# Minibinder design against a Citricoccus nitrite reductase small subunit

Target, nitrite reductase (NAD(P)H) small subunit from Citricoccus: MTLTAVHPATQPATSATHATTDWQPVCPLEALEPLWAEAALVDHVQVAVVRLPSDEVVAVSHWDPYAKAHVMARGIVGSRGGRPTLTSPLHKQVYDLATGECLTDPALRLATFPVRVRDGIVAVGRHEQAA

Starting binder: GEKYYVILLEDYKNGRDRINVFKYDEKNKMPFLLATYVFPAELSDKIEDLFDEDNYTSFDSEDELKEFLDKIKEILGEDNIKRRRLYLNSV

Computed backbone of the complex, before any changes:
Amino acid sequence: MTLTAVHPATQPATSATHATTDWQPVCPLEALEPLWAEAALVDHVQVAVVRLPSDEVVAVSHWDPYAKAHVMARGIVGSRGGRPTLTSPLHKQVYDLATGECLTDPALRLATFPVRVRDGIVAVGRHEQAA
Amino acid sequence: GEKYYVILLEDYKNGRDRINVFKYDEKNKMPFLLATYVFPAELSDKIEDLFDEDNYTSFDSEDELKEFLDKIKEILGEDNIKRRRLYLNSV
Repeated sequence: MTLTAVHPATQPATSATHATTDWQPVCPLEALEPLWAEAALVDHVQVAVVRLPSDEVVAVSHWDPYAKAHVMARGIVGSRGGRPTLTSPLHKQVYDLATGECLTDPALRLATFPVRVRDGIVAVGRHEQAA
Repeated sequence: GEKYYVILLEDYKNGRDRINVFKYDEKNKMPFLLATYVFPAELSDKIEDLFDEDNYTSFDSEDELKEFLDKIKEILGEDNIKRRRLYLNSV
């Protein structure tokens, strides 16, 4: 049971300056329903993972910088102009899943994380991607 | 004091709606997700009048929250509403 795991880490995920990229397996691909965001624990970071209809998998921070809460995986996956999006469940901010940009507030961004699917296993990189 | 609130989210493209259950920590000004329940979207009509026009409702106590959730489960039917895991990689 992971009830206490929804309490946020004391700090949101940030870029590591000295770490090497390391992959953490999180689930089989079949565990992801397309267009349903799921949260995963990647080391001490909370990540929202989304399987797109193409079977591409993307990962962004579970931390909503507007709401200041770990909630993004419980929002709504959608699209705007062909761009896959994730809408916060609390404040309706809409984020581009590929870039992390907030489409409704250019001052906001979700951290994005690399994803690898190999032998049917989804793994997420421990370090966020550069913007 | 602390508040509990429940938000109904409609996702008609997916055909399934959800309710997200939060606890608000007044000291840290921060919501915490307690649970998510998922059910067929066509059943939202049965419960939508239990929420305000923003699809929101709140409670001052855990007991009131529990009573509300039990009412939702009873209205929708236990077989139609499922609790979603909070994390993919936890037991």

All structures, and the effect of every sequence change, are computed predictions rather than measurements.

## Round 1: R16T, R84H, Y87V

With R16T, R84H and Y87V, predicted affinity falls sharply and no reliable pose emerges. In the starting binder, R16 (second strand) and R84 (C-terminal loop) both pack against target W36 and form salt bridges to target E33, with R84 also reaching E38. Nearby Y87 lies across target A39, A40, L41 and Q46. The shorter replacements probably sacrifice both charge pairing and coverage, though their effects cannot be separated.

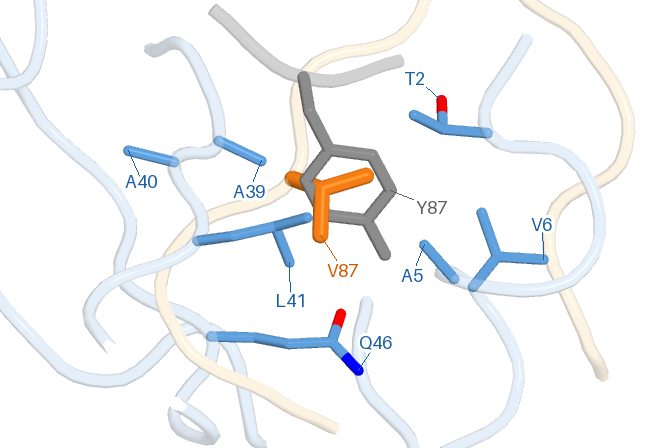
Y87V overlaid on the earlier pose near target A39, A40, L41 and Q46, with the old side chain gray, the new one orange and target residues blue. Each close-up shows one of several predicted models, with close polar atoms joined by dashes; the description keeps to bonds found in a majority of the models.

## Round 2: P31I

P31I is expected to enhance affinity and becomes the baseline. This third-strand position touches target A69 and L90 before and after, while binder F22 gains packing against target P89. Isoleucine may suit both the strand and this nonpolar patch better than proline.

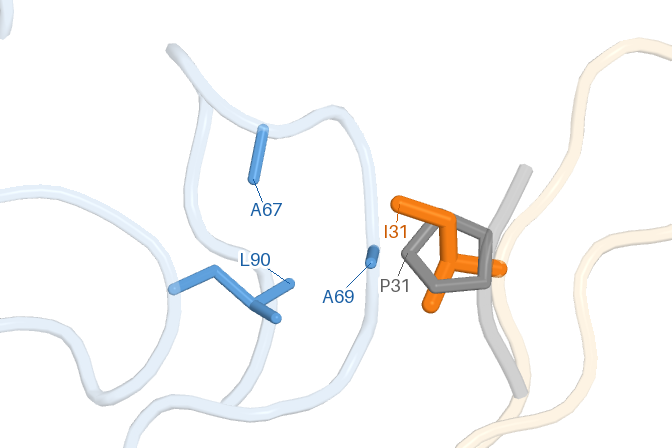
P31I beside target A67, A69 and L90.

## Round 3: Y24I

Y24I leaves the modelled interaction essentially unchanged and is not kept. Neither side chain at this second-strand position makes lasting contact with the target.

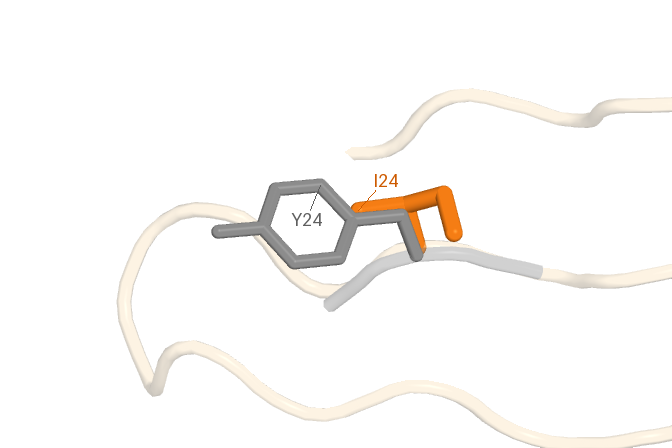
Y24I, with no target residue close enough to draw.

## Round 4: R16G, I31P, L88F

R16G, I31P and L88F together rank far lower, with no dependable pose. Glycine removes the side chain that meets target E33 and W36, and proline reverses round 2. In the C-terminal loop, L88 fits against target C27, L32 and E38, where a rigid ring may be too bulky.

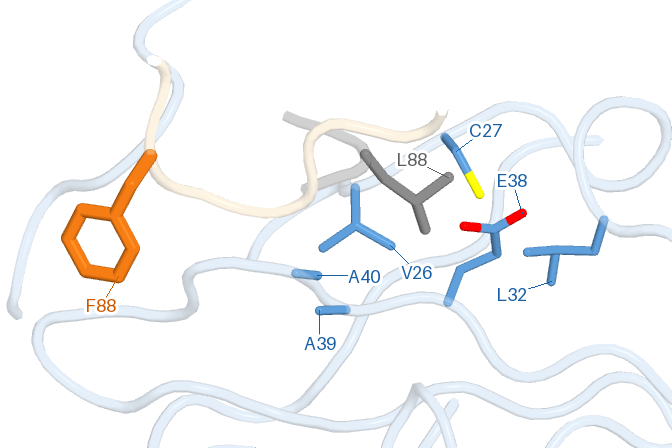
L88F overlaid on the earlier pose near target C27, L32 and E38.

## Round 5: D11F, Y87P, N89M

After D11F, Y87P and N89M, the modelled interface deteriorates severely and the binder's placement is uncertain. Baseline D11, in the loop after the first strand, touches target I76, while N89 hydrogen-bonds to the backbone of target L41. Methionine lacks that polar amide, and proline at 87 removes a broad ring and constrains the C-terminal loop. Any of these could contribute.

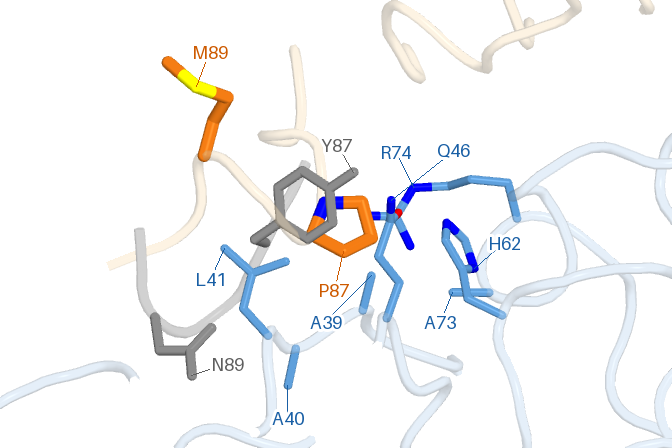
Y87P and N89M overlaid on the earlier pose near target A39, A40, L41 and Q46.

## Round 6: I7P, R16E, V38I

I7P, R16E and V38I are expected to reduce affinity greatly, and no trustworthy pose results. Baseline I7 only grazes target P89 and L90, but proline could disrupt its strand. Glutamate at 16 would put a like charge beside target E33. V38I modestly enlarges a third-strand residue resting on target W36.

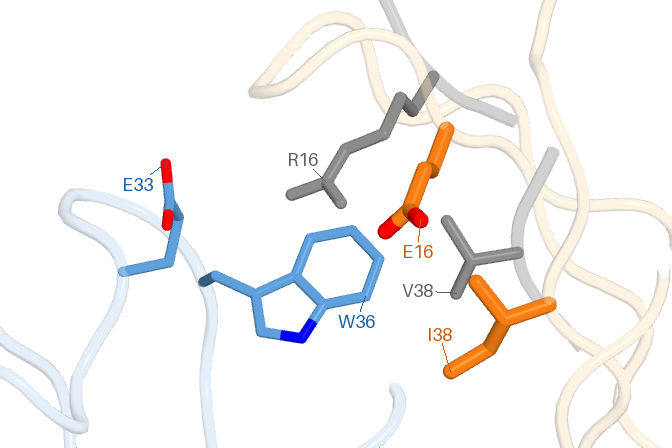
R16E and V38I beside target E33 and W36.

## Round 7: R16W, R18E, V38I

With R16W, R18E and V38I, the modelled interaction gets weaker. Binder W16 and I38 still pack against target W36, but the salt bridge from position 16 to target E33 disappears. On the second strand, E18 only brushes the target, whereas R18 packs against target W36 and bonds to the G75 backbone. Binder N20 also loses its bond to target R74. New hydrogen bonds from binder N14 and R84 apparently do not compensate.

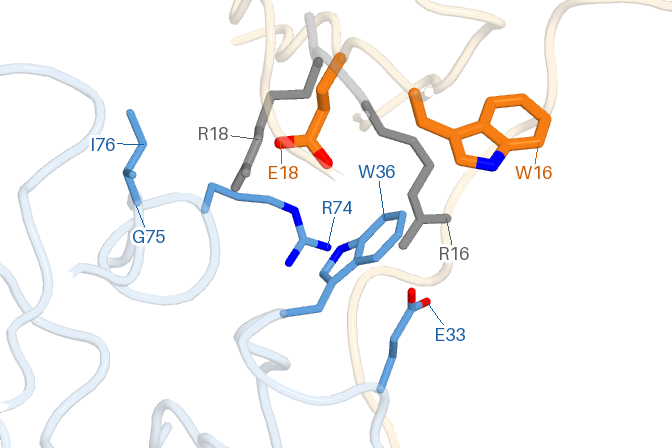
R18E and R16W near target E33, W36, R74 and G75.

## Round 8: D11L

D11L ranks lower than the baseline. Leucine touches target I76 just as aspartate does, but binder L9 loses its packing against target P89. The replacement may subtly shift the loop, offsetting any benefit of a nonpolar side chain.

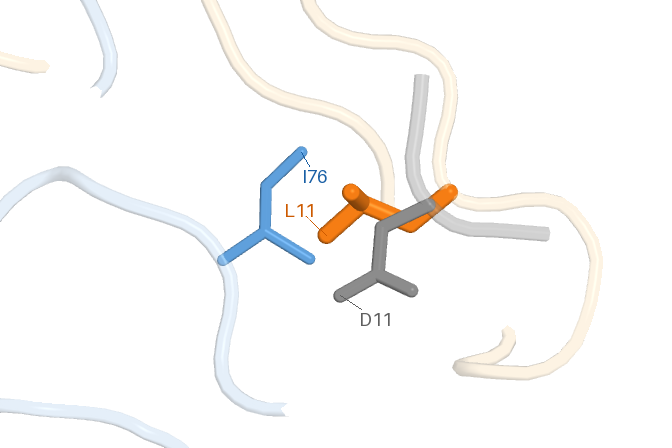
D11L beside target I76.

## Round 9: R84L

R84L alone makes predicted affinity fall steeply, leaving no credible pose. Baseline R84 lies against target W36 and forms a salt bridge with target E38. Leucine offers a nonpolar surface but neither the reach nor the charge, suggesting that this site needs a long, basic side chain.

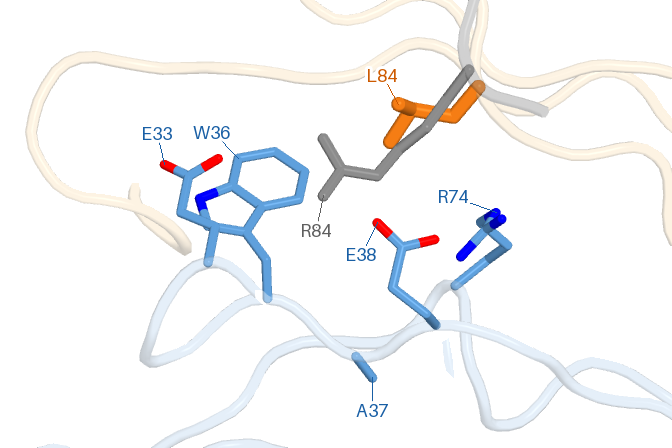
R84L overlaid on the earlier pose near target E33, W36 and E38.

## Round 10: R84M, Y87F, L88Y

R84M, Y87F and L88Y rank far lower, again without a settled pose. Methionine is long but cannot pair with target E38, consistent with round 9. Phenylalanine lacks the hydroxyl that can bond to target Q46, and tyrosine may crowd the site beside target C27 and L32.

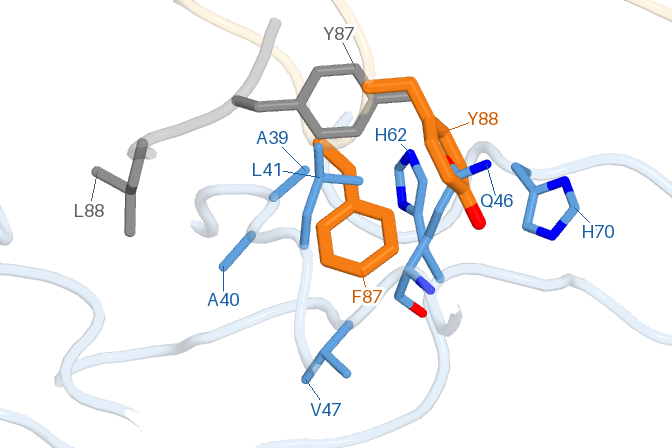
Y87F and L88Y overlaid on the earlier pose near target A39, A40, L41 and Q46.

## Round 11: Y12L, R18Q, L33I

With Y12L, R18Q and L33I, the modelled interface improves, and all three enter the baseline. Loop residue Y12 has no persistent contact, whereas L12 packs against target W36 and I76, and neighbouring K13 now reaches target L35. Binder D11 leaves I76. Q18 trades arginine's contacts with target W36 and G75 for a hydrogen bond to the R74 backbone, while third-strand position 33 stays against R74. The added nonpolar packing is a plausible cause, but no replacement is isolated.

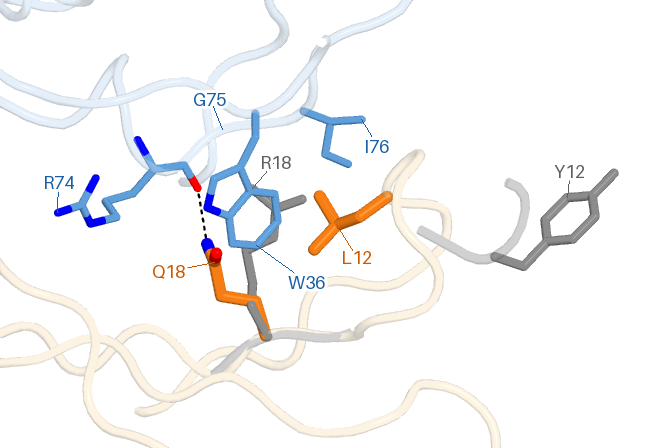
R18Q and Y12L near target W36, R74, G75 and I76.

## Round 12: K13P, K23E, F32K

K13P, K23E and F32K raise predicted affinity and are carried forward. Proline retains lysine's packing against target L35, and binder N14 gains a hydrogen bond to the backbone of target P34, perhaps because the loop is stiffer. Strand positions 23 and 32 make no sustained target contact before or after, so their share is unclear.

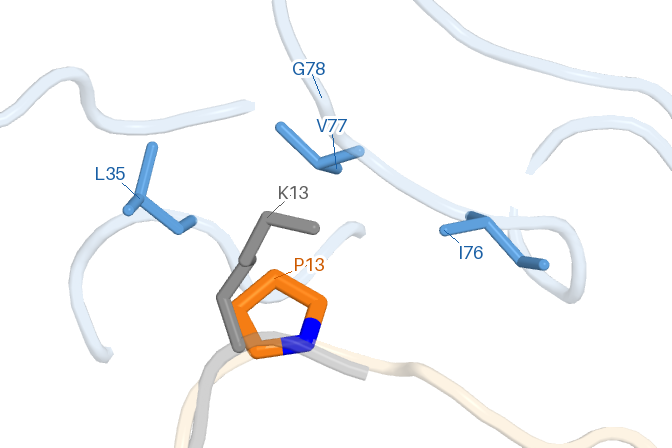
K13P near target L35, I76 and V77.

## Round 13: L8I, K66L, L86Q

L8I, K66L and L86Q make the modelled interaction much weaker. The pose shifts, and C-terminal loop position 86 exchanges its backbone hydrogen bond to target R74 for packing against target W36. Binder N14 loses its bond to target E33. Positions 8 (first strand) and 66 (second helix) have little or no target contact in either design, so the contacts do not reveal what drives the shift.

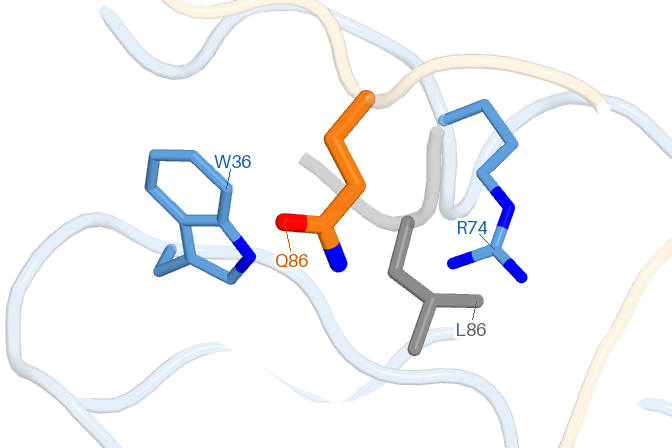
L86Q near target W36 and R74, with the old binder overlaid on the new pose.

## Round 14: E10D, P40K, L86Q

E10D, P40K and L86Q rank about level with the baseline, which stays. Loop position 10 loses a marginal contact with target I76, and third-strand position 40 remains clear of the target. Here Q86 preserves the backbone bond to target R74, suggesting that glutamine alone does not account for round 13.

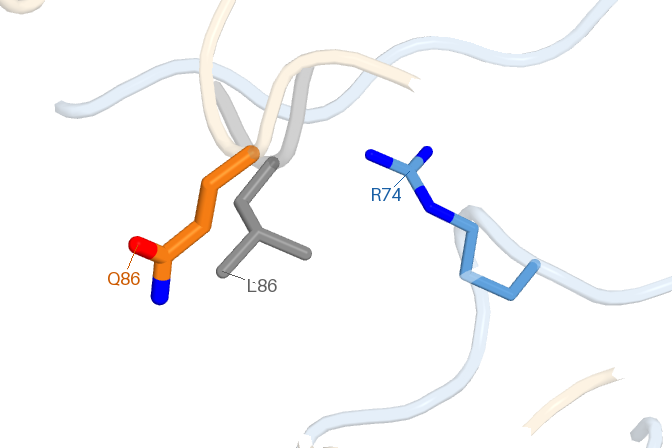
L86Q beside target R74.

## Round 15: L12T, R85H, L88H

Under L12T, R85H and L88H, predicted affinity falls substantially. T12 keeps target I76 but loses W36. In the C-terminal loop, H85 loses the salt bridge to target E38, and H88 no longer packs against target C27 or L32. Both histidines retain their backbone hydrogen bonds, which points to the importance of side-chain fit. Binder N14 also loses its bonds to target E33 and P34.

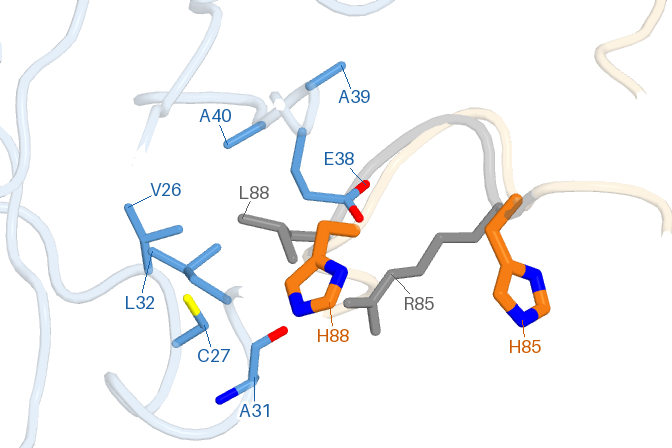
L88H and R85H near target C27, L32 and E38.

## Round 16: Y87F

Y87F leaves predicted affinity about the same and is not adopted. The ring still covers target A39, A40, L41 and Q46, so the lost hydrogen bond to Q46 seems dispensable. Round 10 therefore more likely reflects R84M, L88Y or both.

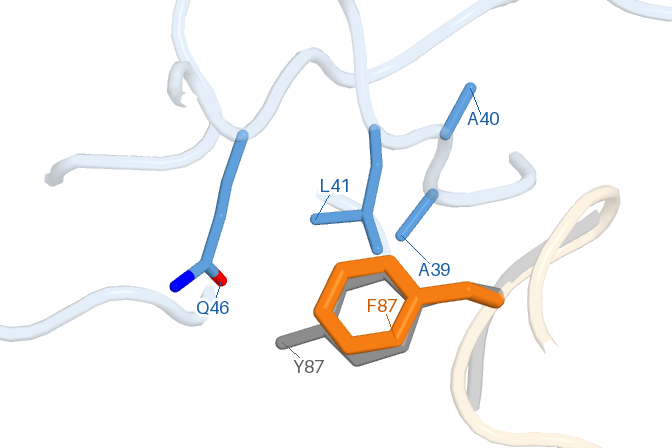
Y87F beside target A39, A40, L41 and Q46.

## Final design

The best design comes from round 12 and carries Y12L, K13P, R18Q, K23E, P31I, F32K and L33I. It ranks far higher than the starting binder, with a confidently predicted interface.

Final binder: GEKYYVILLEDLPNGRDQINVFEYDEKNKMIKILATYVFPAELSDKIEDLFDEDNYTSFDSEDELKEFLDKIKEILGEDNIKRRRLYLNSV

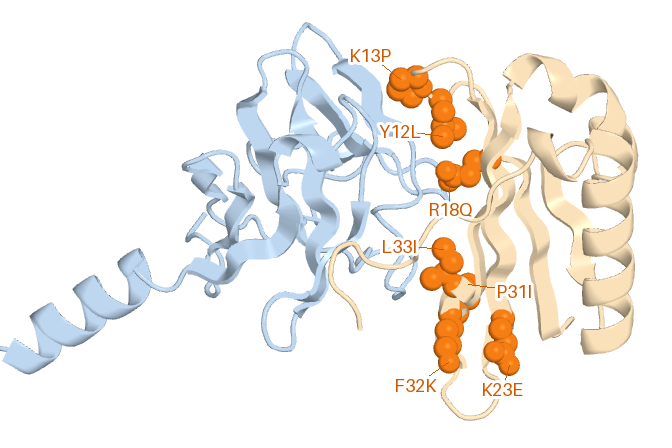
The final complex, with the target pale blue, the binder pale orange and side chains that differ from the start as orange spheres.

## What the predictions favor

The predictions favor basic side chains facing target E33 and E38. The clearest case is binder R84, with R16 and R85 supported only by combined replacements. The C-terminal loop appears best served by an aromatic ring at 87 over target A39 to L41, leucine at 88 against target C27 and L32, and preserved hydrogen bonds to target R74, A39 and L41.

Elsewhere, they favor isoleucine at 31 against target A69 and L90. The higher-ranking combinations also place leucine at 12 against target W36 and I76, proline at 13 beside target L35, and glutamine at 18 bonded to the target R74 backbone.

Changes to avoid are leucine at 11 or 84 and, on less direct evidence, other losses of positive charge at 16, 84 or 85, small residues at 87 and rings at 88.